Biochemist: The target is the regulatory protein RecX from Aliagarivorans, possibly just one domain of it, and the design is a 63-residue minibinder.

Target sequence: MTTPKAAVSAAMQLLSRRNYSEQQLFQKLLTKDFSDEQAQLACDYAIENGWLNDRIYAEQLVRSQFSKAYGPKRASMYLQSKGIAANLASEIVAEPDWDWYAALEKAFHRKYTASDLKNWQQRSKVSAYLYRRGFASDLINILYQEVTSEDGE

Starting binder: MSEEDRRLIEEAKERLAELQEEKSEAVRRSRRRGQTEPSPDTAQLAFKIKIARARLQFLTESA

Predicted starting complex, target first:
Amino acid sequence: MTTPKAAVSAAMQLLSRRNYSEQQLFQKLLTKDFSDEQAQLACDYAIENGWLNDRIYAEQLVRSQFSKAYGPKRASMYLQSKGIAANLASEIVAEPDWDWYAALEKAFHRKYTASDLKNWQQRSKVSAYLYRRGFASDLINILYQEVTSEDGE
Amino acid sequence: MSEEDRRLIEEAKERLAELQEEKSEAVRRSRRRGQTEPSPDTAQLAFKIKIARARLQFLTESA
Repeated sequence: MTTPKAAVSAAMQLLSRRNYSEQQLFQKLLTKDFSDEQAQLACDYAIENGWLNDRIYAEQLVRSQFSKAYGPKRASMYLQSKGIAANLASEIVAEPDWDWYAALEKAFHRKYTASDLKNWQQRSKVSAYLYRRGFASDLINILYQEVTSEDGE
Repeated sequence: MSEEDRRLIEEAKERLAELQEEKSEAVRRSRRRGQTEPSPDTAQLAFKIKIARARLQFLTESA
């Protein structure tokens, strides 16, 4: 199988500018008028050389979302929007290295305090905000127990 | 060597030089902030330089 020199060179140029998922790079090469076969062979060449790696890219993307205090559901959707396969996105966000509770605490304390949890209507508002940031109800309820228990509320 | 090959090689040289300068600036910026370890920016630029250098070699060997 002959390596398509022009497509491989274009892939290297693109990868020298930023990271891509395999799906993103493939599609980008198609916009440069390479054939499906040429684009796939160029992606395969980049994978073989270690320049294209969906797992490494996905971990970088989750780290960026985690640093912004987003939750795992939103991080997983973000990965998929970048062309990461759904099963890999689920695996990466489930890795134990991500302290999602710490991200939840950070998100909560940027905008709220324990006094915002005094009644059902106030908790509902806070929960909706935290849901939109990608946190699940079981973790949110743990946060509420910790925050109100410590303050006597 | 075709005119297109020459143009691509020159573009690859220019890209490599751009990345090397960006990395030099990132290192200087880190030192001004008192950091002794490579920043994430510096590590990311080192990886891009590796790819850009590989591209230049790929083009020159295939020309």

Where is the site?

Structural biologist: It centres on the target helix running through K5 to R17, with neighbouring loops and residues such as Y45 and W51. The binder mainly presents its second helix. Nothing here is measured in a lab: the structures and the effect of each mutation are computed.

Biochemist: Each candidate is compared with the incumbent, the best design so far. Binder P40, in helix 2, has no lasting contact with the target. Is predicted binding better after P40D, or not?

Structural biologist: Not better; about the same. The aspartate makes no steady contact either, so its charge probably has nothing to act on.

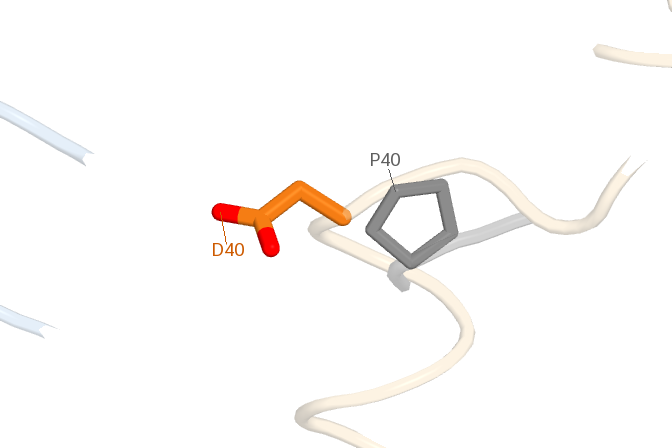
P40D, with no target residue near enough to draw; close-ups show the old side chain gray, the new one orange and target residues blue. These views use one predicted model apiece and draw its polar contacts as dashes; the text counts only contacts that most of the models share.

Biochemist: Binder S62, at the end of helix 2, rests against target K5. If the incumbent acquires S62R, which way would predicted binding move?

Structural biologist: Downward, most likely. The model cannot place this candidate reliably. A long, positive side chain beside a lysine may be repelled or crowded.

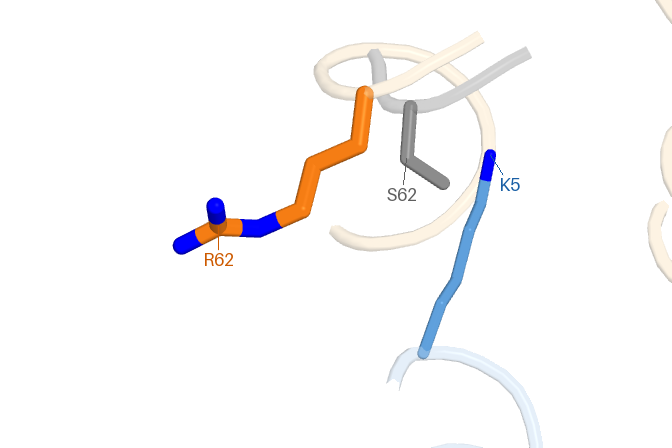
S62R beside target K5.

Biochemist: Binder A52, in helix 2, only grazes target S16. Would swapping in A52L be an upgrade?

Structural biologist: No, a predicted downgrade, with no dependable binding arrangement. There may be too little room for leucine beside the target helix.

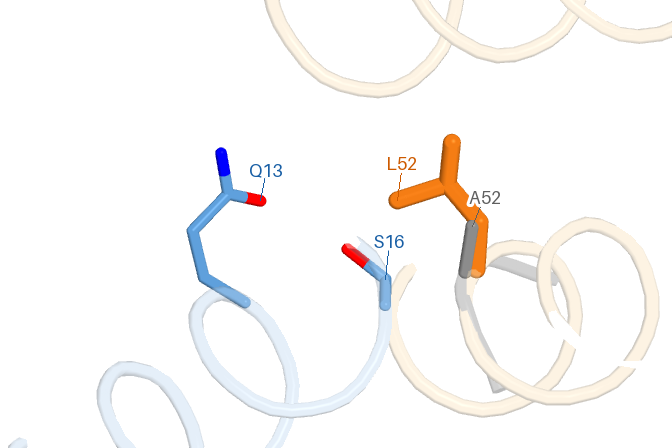
A52L with target Q13 and S16.

Biochemist: Binder R55, in helix 2, hydrogen-bonds to the side chain and backbone of target S9 and lies against M12 and Q13. Characterise the effect of R55Y.

Structural biologist: Unfavourable: predicted binding suffers, and the docking becomes uncertain. Tyrosine's long, rigid ring plausibly cannot offer those hydrogen bonds from the same place.

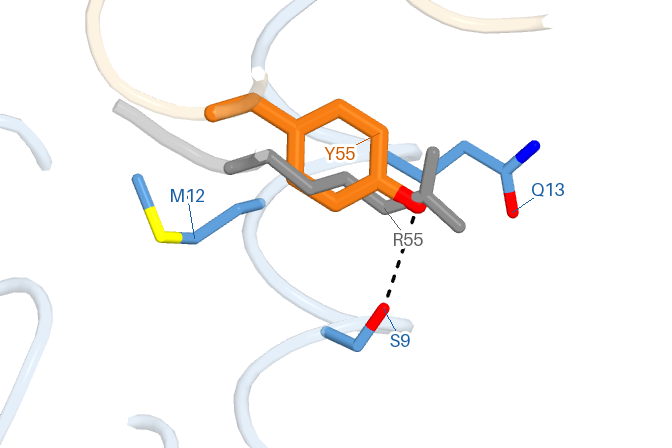
R55Y with target S9, M12 and Q13.

Biochemist: Binder F58, further along helix 2, covers target K5, V8, M12 and Y45. Is F58I affinity-enhancing, affinity-reducing or neutral?

Structural biologist: Affinity-reducing, by prediction, and no trustworthy complex emerges. Isoleucine is hydrophobic too, but it is short and branched, and probably cannot span that patch.

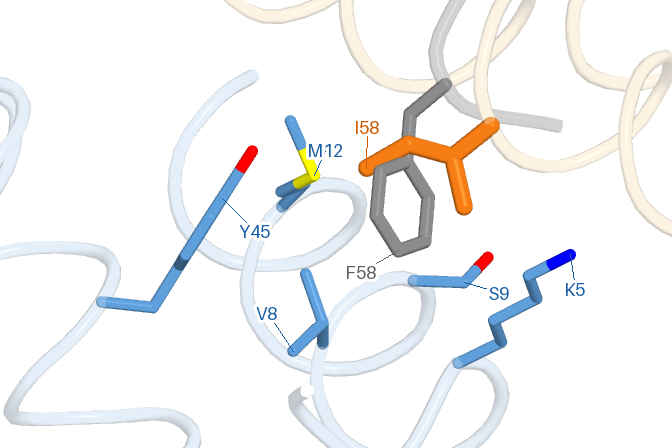
F58I with target K5, V8, S9, M12 and Y45.

Biochemist: In helix 1, binder E11 just brushes target Q13. Is binding better after E11D?

Structural biologist: Not better; essentially unchanged in the prediction. D11 hydrogen-bonds to Q13, and binder R15 gains a hydrogen bond to target S16, yet the incumbent stays. Exposed hydrogen bonds may do little more than replace those made with water.

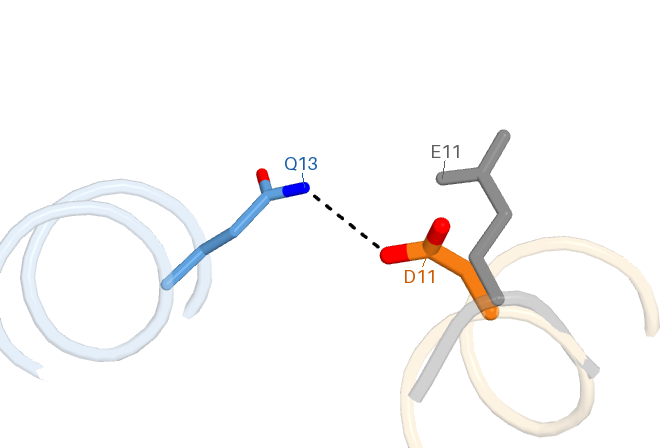
E11D beside target Q13.

Biochemist: Binder K48, in helix 2, lies against target S16 and R17 and hydrogen-bonds to the R17 backbone. Which way would K48F move binding?

Structural biologist: Upward, and by a lot in the prediction, so this becomes the incumbent. F48 gives up the hydrogen bond but covers S16, R17 and now R18, while binder Q44 gains a hydrogen bond to target N19. A flat ring suits arginine neighbours, and removing a positive charge beside them probably helps too.

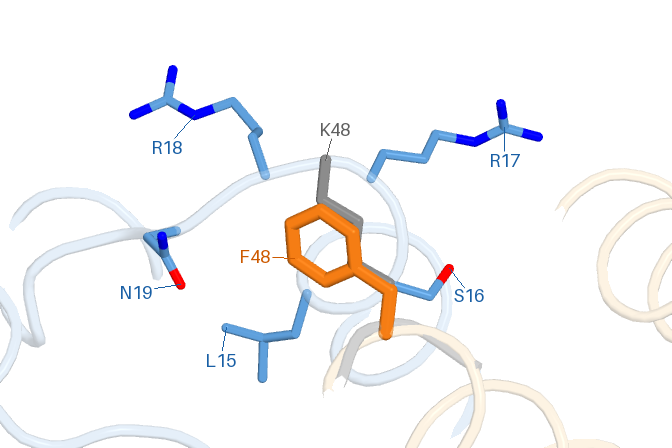
K48F with target L15, S16, R17, R18 and N19.

Biochemist: With F48 in place, binder A52 still only skims target S16. Would A52I be an upgrade?

Structural biologist: No, a downgrade in the model. Isoleucine does press against S16, but more contact need not mean a better fit. Since leucine also loses, I infer that bulk here hinders the helices from settling together.

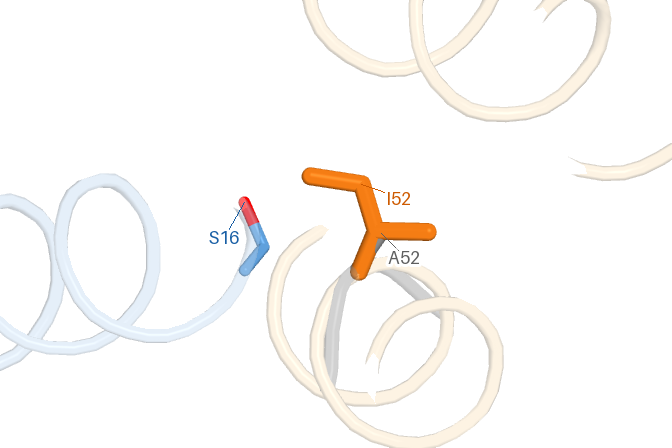
A52I beside target S16.

Biochemist: Characterise F58M, which replaces the binder ring lying over target K5, V8, M12 and Y45.

Structural biologist: Unfavourable: computed binding suffers. Methionine touches V8, S9 and M12, and binder R55 now leans on S9, but K5 and Y45 are lost. A flexible chain seems a poor substitute for a broad ring.

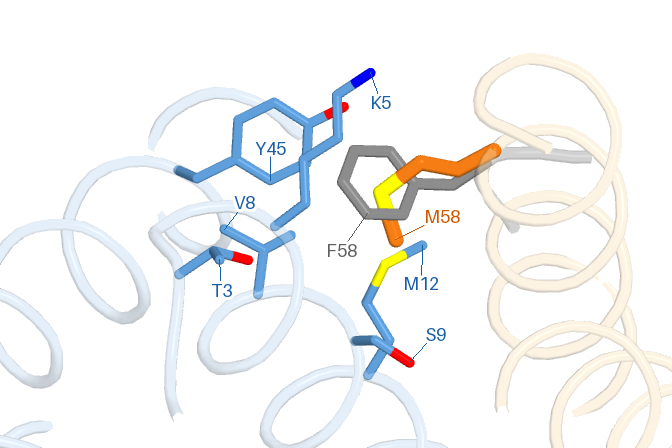
F58M with target T3, K5, V8, S9, M12 and Y45.

Biochemist: Binder I51, in the middle of helix 2, nestles among target M12, L15, S16 and W51. How would you classify I51F?

Structural biologist: Strongly affinity-reducing, as predicted, with no settled placement of the binder. Isoleucine probably fills this largely hydrophobic hollow already, leaving no space for a ring.

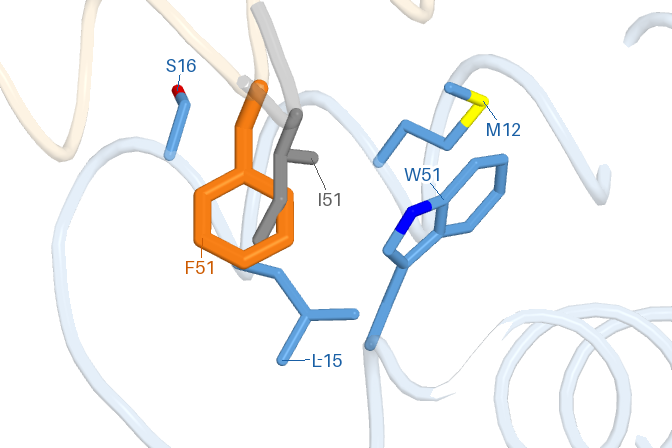
I51F with target M12, L15, S16 and W51.

Biochemist: Binder F48 lies across target S16, R17 and R18. Is binding better after F48L, or not?

Structural biologist: Not. It's predicted to be far worse. Leucine keeps S16 and R17 but misses R18, and the bond from binder Q44 to target N19 disappears. Leucine is also uncharged, so removing lysine's charge is unlikely to be the whole benefit of phenylalanine; the ring's shape and reach seem to matter.

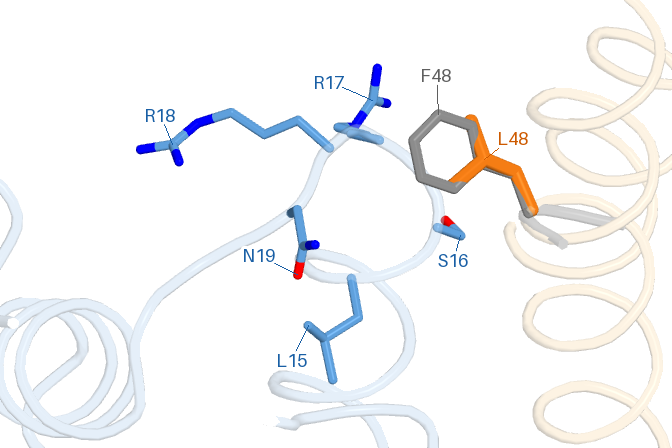
F48L with target L15, S16, R17, R18 and N19.

Biochemist: Binder R55 still hydrogen-bonds to target S9 and rests on M12 and Q13. If the incumbent acquires R55K, where does binding go?

Structural biologist: Sharply downward, most likely, and the model finds no convincing complex. Lysine keeps the charge, so charge alone is apparently insufficient. It lacks arginine's flat end group with its spread of hydrogen-bond donors.

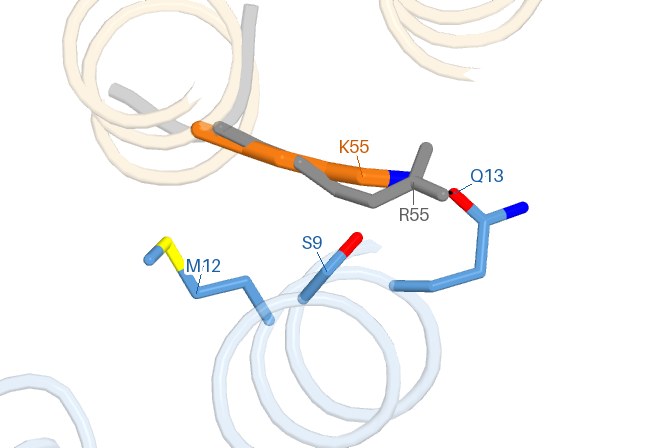
R55K with target S9, M12 and Q13.

Biochemist: Suppose someone swaps in F58D, at the binder position facing target K5, V8, M12 and Y45. An upgrade?

Structural biologist: No, a large predicted downgrade, with the binder's position left in doubt. Aspartate might seem a partner for K5, but it presumably strips away hydrophobic cover and sets a charge against V8 and M12.

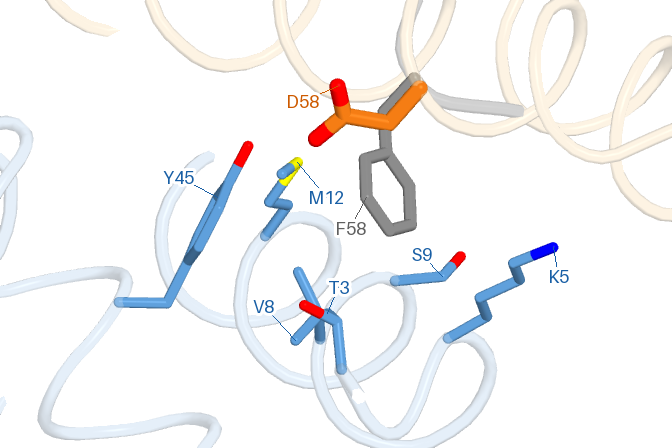
F58D, overlaid on the earlier design's pose, with target T3, K5, V8, S9, M12 and Y45.

Biochemist: Characterise S62N, where the binder's serine touches target K5.

Structural biologist: Neutral: modelled binding is about the same. Asparagine keeps the K5 contact. Given the arginine result, this edge position seems to accept modest, uncharged polar side chains.

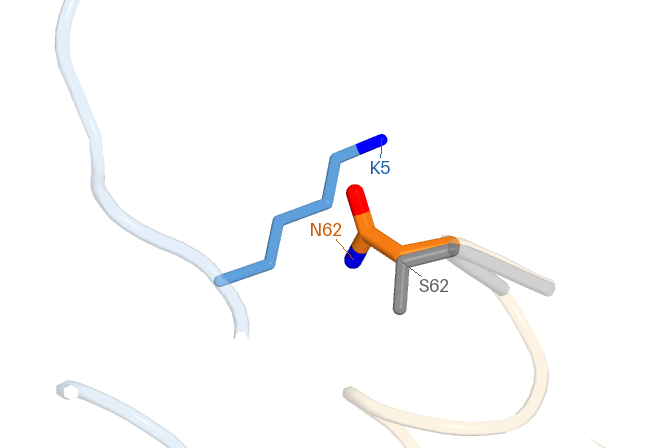
S62N beside target K5.

Biochemist: Classify R55H, again replacing the binder arginine that bonds to target S9 and contacts M12 and Q13.

Structural biologist: Affinity-enhancing in the prediction, and it becomes the incumbent. Histidine keeps the hydrogen bonds to S9's side chain and backbone, stays against M12 and Q13, and also sits snugly on S9. A compact polar ring may combine bonding and close fit in a way that larger tyrosine and flexible lysine cannot.

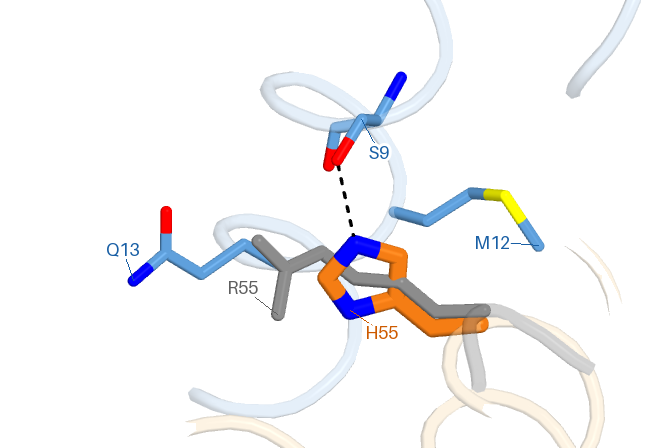
R55H with target S9, M12 and Q13.

Biochemist: Binder R15, in helix 1, hydrogen-bonds to the backbone of target S16 and lies against R17, which is also positive. Is binding better after R15H?

Structural biologist: Better, yes, by prediction, so it joins F48 and H55 in the incumbent. H15 keeps the backbone bond and the R17 contact, and adds a bond to the S16 side chain. Histidine is mostly uncharged at neutral pH, so it probably also relieves repulsion from R17.

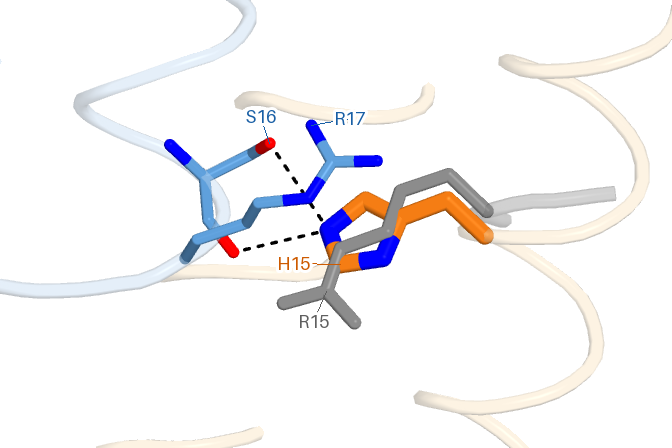
R15H with target S16 and R17.

Biochemist: Binder H55 bonds to target S9 and fits against S9, M12 and Q13. Which way would H55Q move binding?

Structural biologist: Downward, most likely. Glutamine is modelled with the same hydrogen bonds and still meets M12 and Q13, but loses the close fit on S9. That suggests histidine's shape contributes beyond its hydrogen bonding.

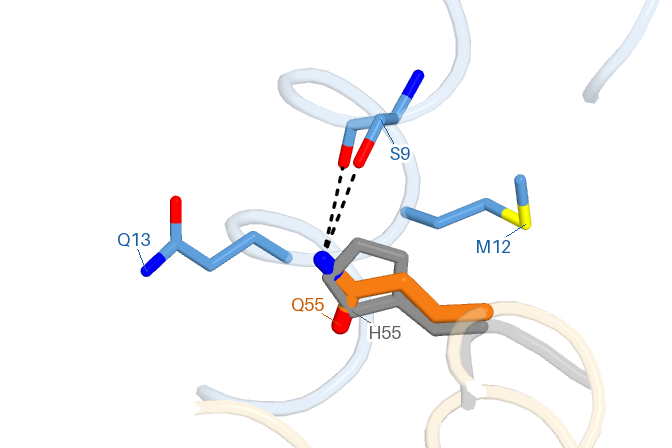
H55Q with target S9, M12 and Q13.

Biochemist: Binder A43, early in helix 2, makes no consistent contact with the target. Would A43L be an upgrade?

Structural biologist: No, more of a wash in the prediction. Leucine makes no lasting contact either, so the added hydrophobic surface presumably goes unused.

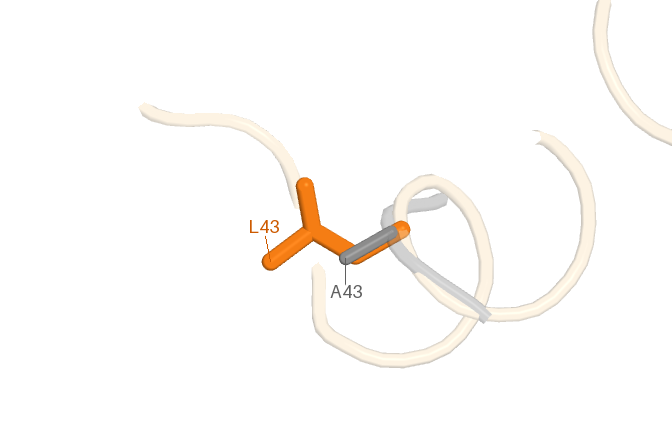
A43L, with no target residue near enough to draw.

Biochemist: Which design comes out best overall?

Structural biologist: The one carrying K48F, R55H and R15H. Its predicted binding is far better than the start's, and its interface is modelled with confidence.

Final binder: MSEEDRRLIEEAKEHLAELQEEKSEAVRRSRRRGQTEPSPDTAQLAFFIKIARAHLQFLTESA

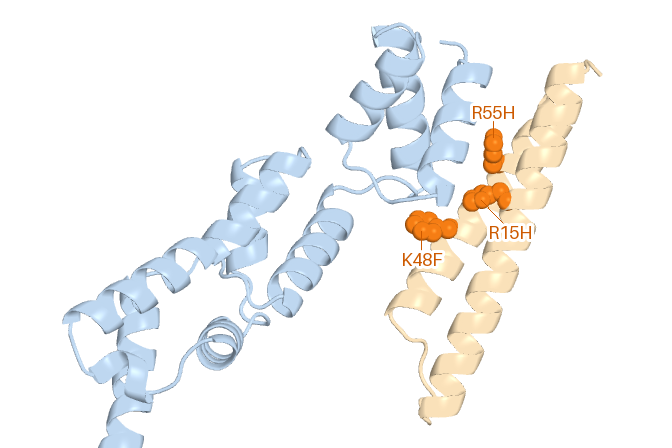
The whole final complex, with the target pale blue, the binder pale orange and side chains that differ from the start as orange spheres.

Biochemist: So what does this target want from a binder?

Structural biologist: The predictions favour a helix with closely fitted side chains along one face. Binder position 48 wants an aromatic ring across target S16, R17 and R18, accompanied by Q44 bonding to N19. Position 51 prefers isoleucine to a larger ring among target M12, L15, S16 and W51. Binder F47 and A54 also rest on that tryptophan, though neither is varied here. Position 58 wants phenylalanine over target K5, V8 and M12. Histidine is favoured at binder 55, bonding to target S9, and at binder 15, bonding to target S16.

They argue against bulk at binder 52, smaller or charged replacements at 58, and tyrosine, lysine or glutamine at 55. Positive side chains facing target K5 or R17 also fare worse than the best uncharged choices. The changes at binder 11, 40 and 43 make little predicted difference, so the gains appear to lie in shape and charge where the two proteins meet closely.